# A nanobody against the bacterial FAD assembly factor SdhE

The target, SdhE: MNTQAPEHVDDLRRRLMYQSDHRGTKEMDIILGRFARDYVPDFSAEELADYANVLQLNDVDLYNWVTGQATPPANVVTPVLRKLLDHQPFDR

The starting nanobody: QLQLVESGGGLVQAGGSLRLSCTASGSTFVMGWFRQGPGKEREFVAYIRVGDGSTYYADSVKGRFTISRDNAKNTLYLQMNSLKSEDTAVYYCAALSLLNVAKSVWGKGTRVTVSS

Co-folded model of the target and the binder:
Amino acid sequence: MNTQAPEHVDDLRRRLMYQSDHRGTKEMDIILGRFARDYVPDFSAEELADYANVLQLNDVDLYNWVTGQATPPANVVTPVLRKLLDHQPFDR
Amino acid sequence: QLQLVESGGGLVQAGGSLRLSCTASGSTFVMGWFRQGPGKEREFVAYIRVGDGSTYYADSVKGRFTISRDNAKNTLYLQMNSLKSEDTAVYYCAALSLLNVAKSVWGKGTRVTVSS
Repeated sequence: MNTQAPEHVDDLRRRLMYQSDHRGTKEMDIILGRFARDYVPDFSAEELADYANVLQLNDVDLYNWVTGQATPPANVVTPVLRKLLDHQPFDR
Repeated sequence: QLQLVESGGGLVQAGGSLRLSCTASGSTFVMGWFRQGPGKEREFVAYIRVGDGSTYYADSVKGRFTISRDNAKNTLYLQMNSLKSEDTAVYYCAALSLLNVAKSVWGKGTRVTVSS
């Protein structure tokens, strides 16, 4: 159907920063926004691609995993999802 | 309103141990410890996720500090072993409830002084 050029790393980084702050609920904006500000500026291209896939996951699932209300299946956990789950959630 | 009360701080010689406590007055989904040394910014030490018991530590304390929680008493602990002068700080308990994930609740802090 469509052929698209690969997204430039800088454009991908900016898009993922934006998406992290614009999830559509206050809770997810805060959780993912804080994580993104701490990590995404320093992500490699591989980590950005991983995070892009994390952001495609269901937000209810992500919320329940981050808050400890459920455990993600082992086959879903990637290096970046692990970083998100381990990220300290407090406002400093 | 959720309140946190720390205790257990004191003076201890390098190499020694100390156990901090923090009692929460209400429901939390995560509790943790931060510390602020003289002239320094407040820094993360450890946290525990209440629902699944998962623990997370700053690199500077891994292997020396253990965070734990007594669910029945709604009390968080920090066991600090092999203390160093660099661990000297005011230690603050922190918590979040699912009612407001945006705003952490903080205790008043308990002072730990590690003498050489």

The site spans three parts of SdhE: the tail from Leu85 to Arg92, the helix end and loop from Tyr63 to Thr71, and a helix bearing Glu27, Ile30 and Arg34. Numbering is sequential along each chain and follows no antibody scheme. All structures and binding effects here are computed estimates, which experiments would have to confirm.

1. The first trial combines R49G, Y56D, A94V and V101P. Binder Arg49 hydrogen-bonds to the target backbone at Val66 and Leu85, while Tyr56, Ala94 and Val101 meet target Asp86, Phe90 and Glu27, respectively. The predicted outcome for binding is a steep decline. No reliable complex emerges, so the cause cannot be traced to any one change.

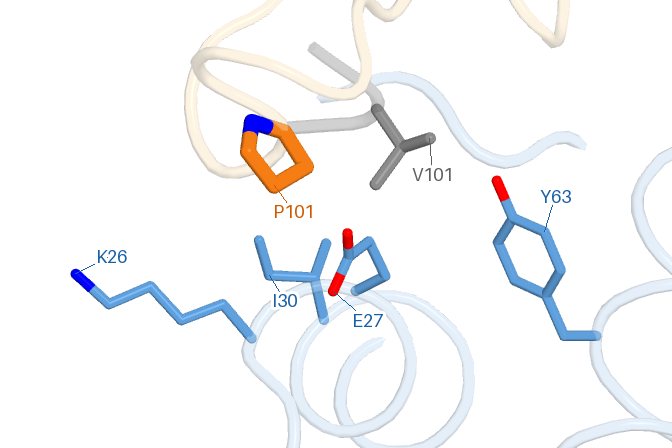
V101P beside target Lys26, Glu27, Ile30 and Tyr63, with the old side chain gray, the new one orange and target residues blue. Here and below, any dashes link polar atoms that lie close in one sampled model; the text counts only contacts that most of the models share.

2. M31W enlarges a binder methionine that only grazes target Phe90. Predicted binding suffers. Tryptophan gains no contact, while binder Phe44 loses target Gln88 and binder Ser104 loses Phe90. The added bulk may displace other parts of the binding face.

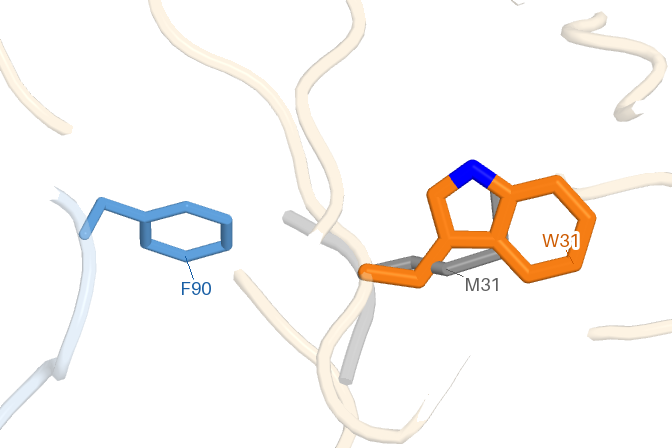
M31W beside target Phe90.

3. F29Y and Y47F come together. Binder Phe29 rests on target Thr67, while Tyr47 lies along target Asp86 to Phe90 and hydrogen-bonds to the tail's backbone. With both changes, the binder is predicted to bind more tightly, and this becomes the best design so far. Both rings keep their packing, position 47 gives up its hydrogen bonds, and binder Val101 gains target Ile30. Those bonds may not have repaid the cost of stripping water from the hydroxyl, though either change could be responsible.

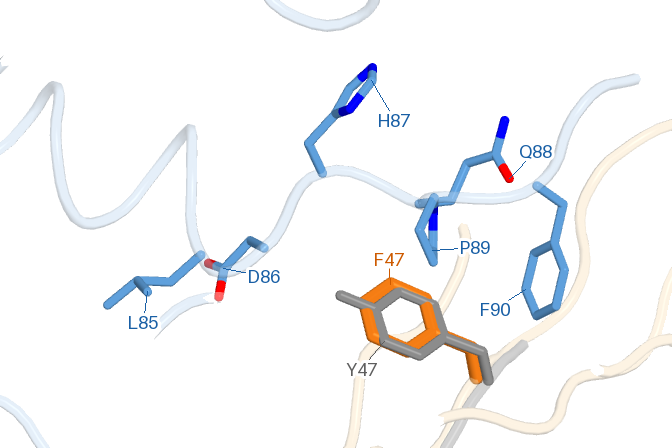
Y47F beside target Leu85 to Phe90.

4. K103R replaces a binder lysine at the fringe of target Asp91. If the binder undergoes this change, its complex is expected to form about as readily, and lysine stays. Arginine is just as peripheral and keeps the same charge, which probably explains the indifference.

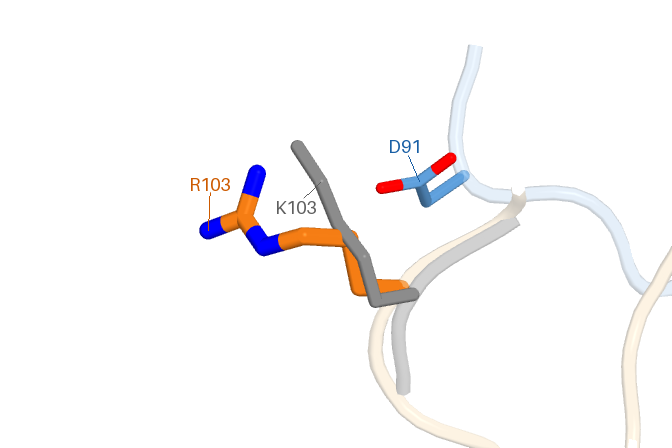
K103R beside target Asp91.

5. Y56E and L98D replace binder side chains that touch target Asp86 and Thr67, respectively. Engineered into the best design so far, the pair greatly loosens modelled binding. Glu56 sits close to the like charge of Asp86, Asp98 finds no lasting partner, and binder Val101 loses target Ile30 and Arg34. Repulsion and lost nonpolar contact probably both contribute.

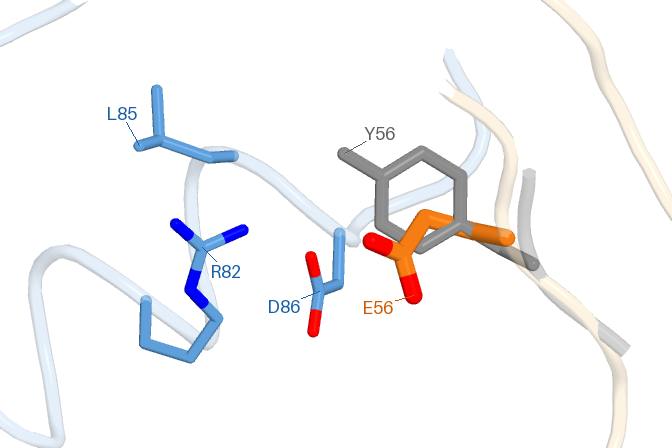
Y56E beside target Arg82, Leu85 and Asp86.

6. Two changes are made to the binder: F47Y, at the ring lining the target's tail, and N100D, at a residue with no regular partner. The predicted outcome is a decline. Tyr47 regains hydrogen bonds to the backbone of target Leu85 and Asp86, Asp100 stays unengaged, and binder Val101 parts from target Ile30 and Arg34. This fits a preference for phenylalanine at 47, although the new charge may also matter.

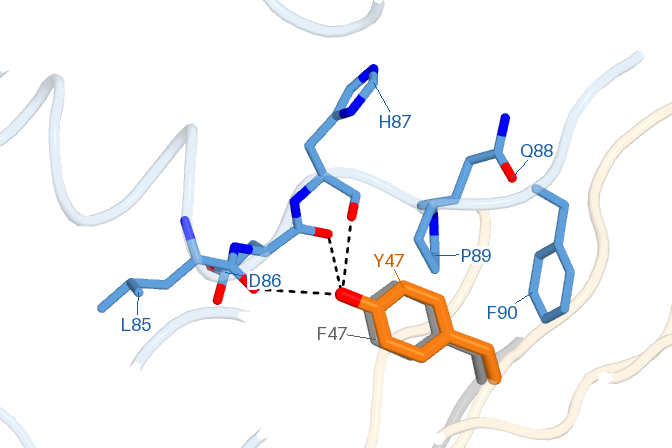
F47Y beside target Leu85 to Phe90.

7. R49W replaces the binder arginine that touches target Thr67 and bonds to the backbone of Val66 and Leu85. Computed binding suffers badly. Tryptophan lies against target Val66, Thr67 and Pro89 without those bonds, and contacts with target Ile30, Arg34 and Arg92 vanish elsewhere. Nonpolar bulk seems a poor substitute for a charged donor facing backbone carbonyls.

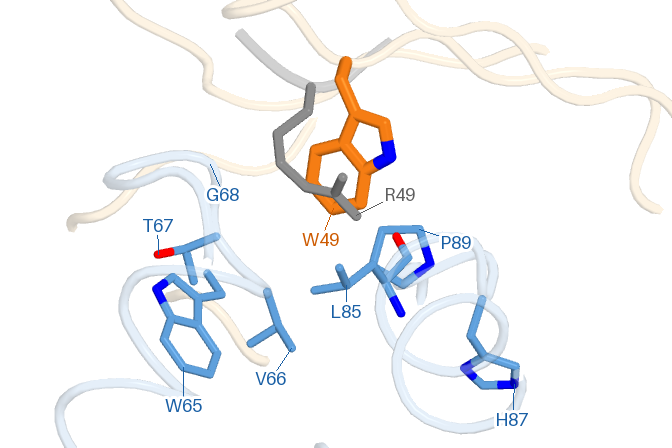
R49W among target Trp65 to Gly68, Leu85, His87 and Pro89.

8. R49K alters the same arginine, which bridges target Val66 and Leu85. Once it carries lysine, the binder is predicted to bind more tightly, and the change is kept. Lys49 preserves the bridge and touches target Gly68 instead of Thr67. Its compact ammonium group may fit among the carbonyls at these helix ends better than arginine's broad guanidinium.

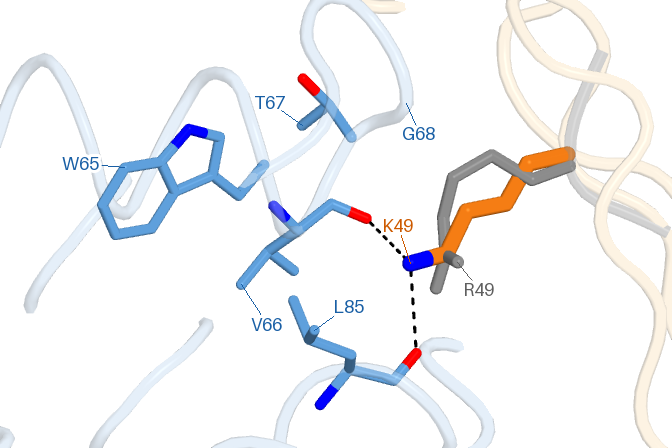
R49K among target Trp65 to Gly68 and Leu85.

9. D52F replaces a binder aspartate that skims target Gly68 and Thr71. With this change, the complex is expected to form less readily. Phe52 settles against target Gly68 and Ala70, while binder Val101 loses target Ile30. This exchange of contacts does not clearly explain the decline.

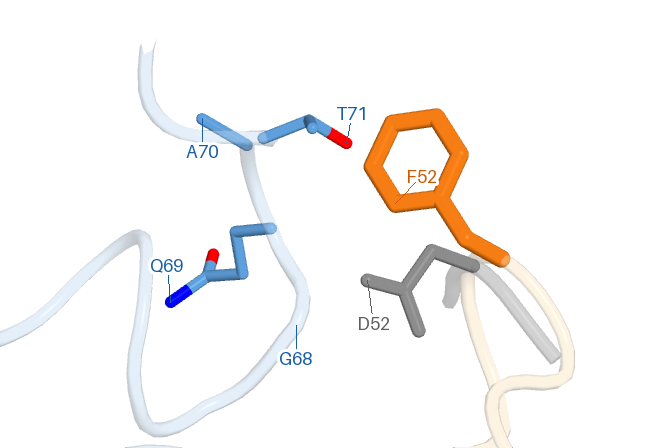
D52F beside target Gly68 to Thr71.

10. This trial combines G51K, D52F, A102G and S104T. Binder Gly51 and Asp52 brush the target loop around Gly68, the Ala102 backbone bonds to target Arg34, and Ser104 touches target Phe90 and bonds to Asp91. Engineered into the best design so far, the set tightens predicted binding, and all four are carried forward. Lys51 bonds to the backbone of target Gln69, Phe52 meets target Ala70, and Thr104 still holds Phe90 and Asp91. Binder positions 101 and 102 largely release target Ile30 and Arg34. Since D52F alone was unfavorable, its companions probably supply the gain or alter its setting, but none can be singled out.

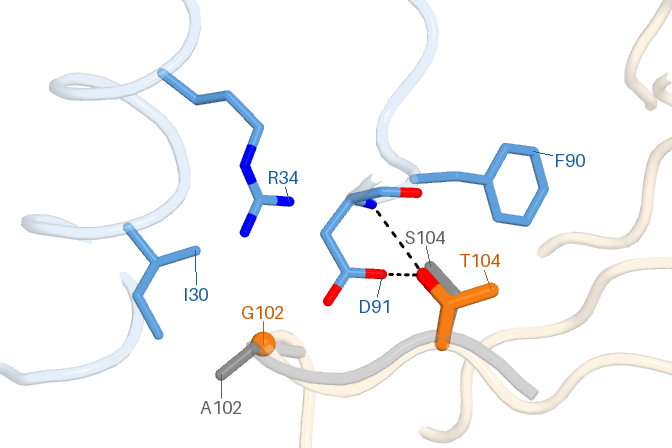
S104T and A102G with target Ile30, Arg34, Phe90 and Asp91.

11. The changes are F52V, A94V, L96I and L98I. Binder Phe52 touches target Ala70, Ala94 and Leu96 meet target Phe90, and Leu98 rests on target Thr67 and Gln69. The computed outcome for binding is a decline. The Phe90 contacts persist, but Val52 shifts to target Gly68 and Ile98 to target Tyr63. Binder Lys51 loses its bond to Gln69, and Thr104 its bond to the side chain of target Asp91. Branching close to the backbone may nudge the binder's loops out of register.

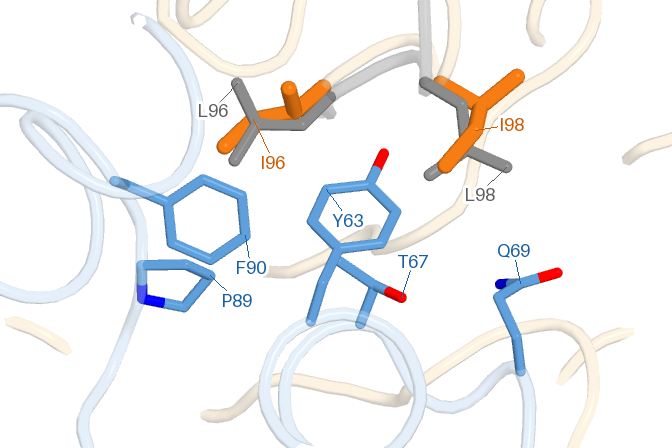
L98I and L96I with target Tyr63, Thr67, Gln69, Pro89 and Phe90.

12. G32L adds a side chain where binder Gly32 lightly touches target Phe90. Predicted binding suffers severely. The variant has no dependable bound arrangement. Glycine probably leaves room for the Phe90 ring, which leucine would crowd out.

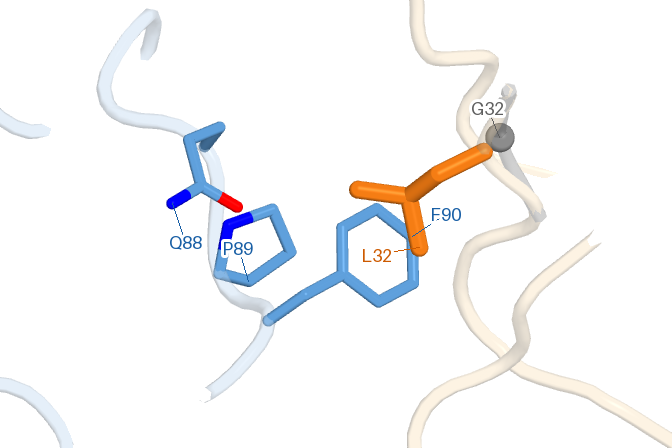
G32L laid onto the earlier design's pose, beside target Gln88, Pro89 and Phe90.

13. G32A, Y56L, L96I and G102S come together. Binder Gly32 and Leu96 border target Phe90, Tyr56 touches target Asp86, and Gly102 skims target Ile30, Arg34 and Asp91. So altered, the binder is predicted to bind far more loosely. Its placement is too uncertain to assign contacts. Even a methyl group at 32 may crowd Phe90, but the other changes could share the blame.

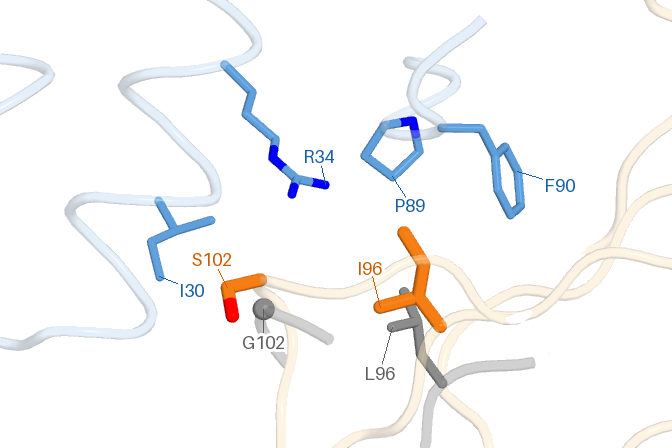
L96I and G102S with target Ile30, Arg34, Pro89 and Phe90.

14. This trial makes F47S, K49Y, A95L and T104I. Binder Phe47 and Thr104 hold the target's tail, Ala95 grazes target Phe90, and Lys49 now bonds to the backbone of target Trp65, Val66 and Leu85. If the binder undergoes all four, its complex is expected to form far less readily. No trustworthy structure results, plausibly because several anchors go at once.

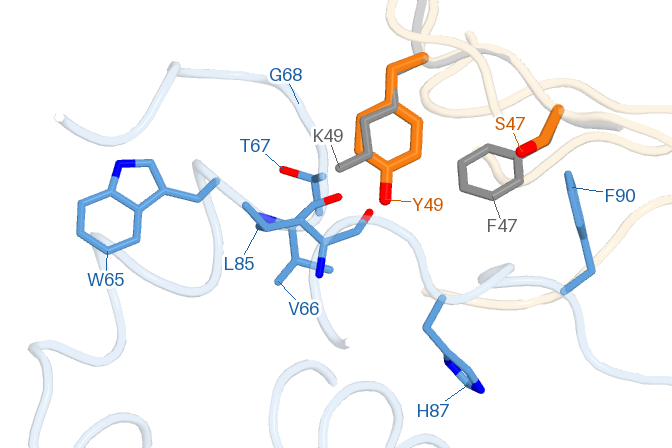
F47S and K49Y laid onto the earlier design's pose, with target Trp65 to Gly68, Leu85, His87 and Phe90.

15. F52S removes the binder ring that rests on target Ala70. Introduced into the best design so far, it loosens modelled binding. Ser52 only brushes target Gly68, although binder Val101 gains target Ile31. The ring, unhelpful when it first replaced aspartate, seems to offer useful packing in this setting.

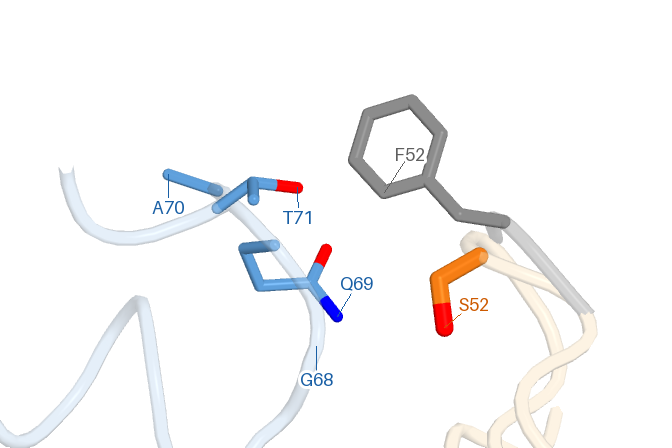
F52S beside target Gly68 to Thr71.

16. A change is made to the binder: K49V, at the lysine that bonds to target Trp65, Val66 and Leu85. The predicted outcome is a large decline. Valine still touches target Gly68 but cannot make those bonds, and extra packing by binder Phe52 and Val101 does not compensate. As with tryptophan, the likely cause is the missing charged donor.

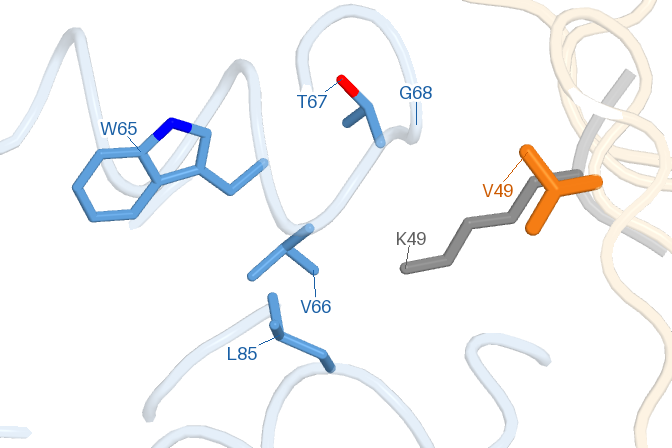
K49V among target Trp65 to Gly68 and Leu85.

The best design overall comes from trial 10 and carries F29Y, Y47F, R49K, G51K, D52F, A102G and S104T. It is predicted to bind far better than the starting nanobody, and its interface is modelled with confidence.

Its sequence: QLQLVESGGGLVQAGGSLRLSCTASGSTYVMGWFRQGPGKEREFVAFIKVKFGSTYYADSVKGRFTISRDNAKNTLYLQMNSLKSEDTAVYYCAALSLLNVGKTVWGKGTRVTVSS

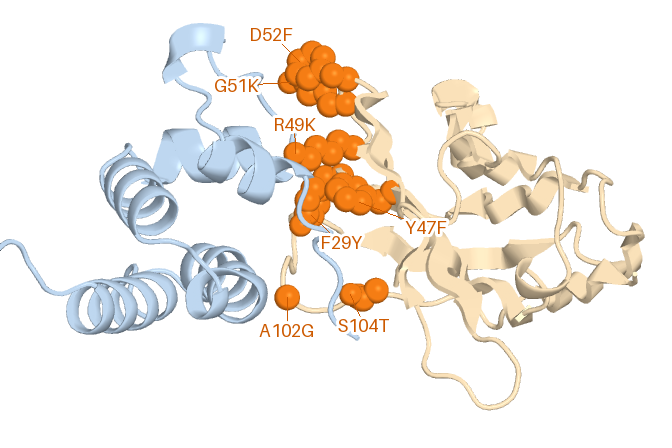
The whole final complex, with the target pale blue, the binder pale orange and side chains that differ from the start as orange spheres.

The predictions favor a binder that cradles the SdhE tail and ties it to the neighboring helix end. The clearest requirement is a long, positively charged donor at binder position 49, with lysine ahead of arginine. Binder Phe47 lines the tail, while Val30, Phe34, Ala94 and Leu96 form a nonpolar bed for target Phe90 and Gly32 appears to leave it room. A hydroxyl at binder position 104 engages target Asp91. Binder Lys51, Phe52 and Leu98 hold the target loop around Gln69, although Phe52 is favored only alongside the changes that came with it.

The predictions argue against hydrophobic replacements at binder position 49 and added bulk at 31 or 32. Less certainly, since the evidence comes from combined changes, they disfavor acidic residues at 56 and 98, tyrosine at 47, and several new β-branched side chains at once.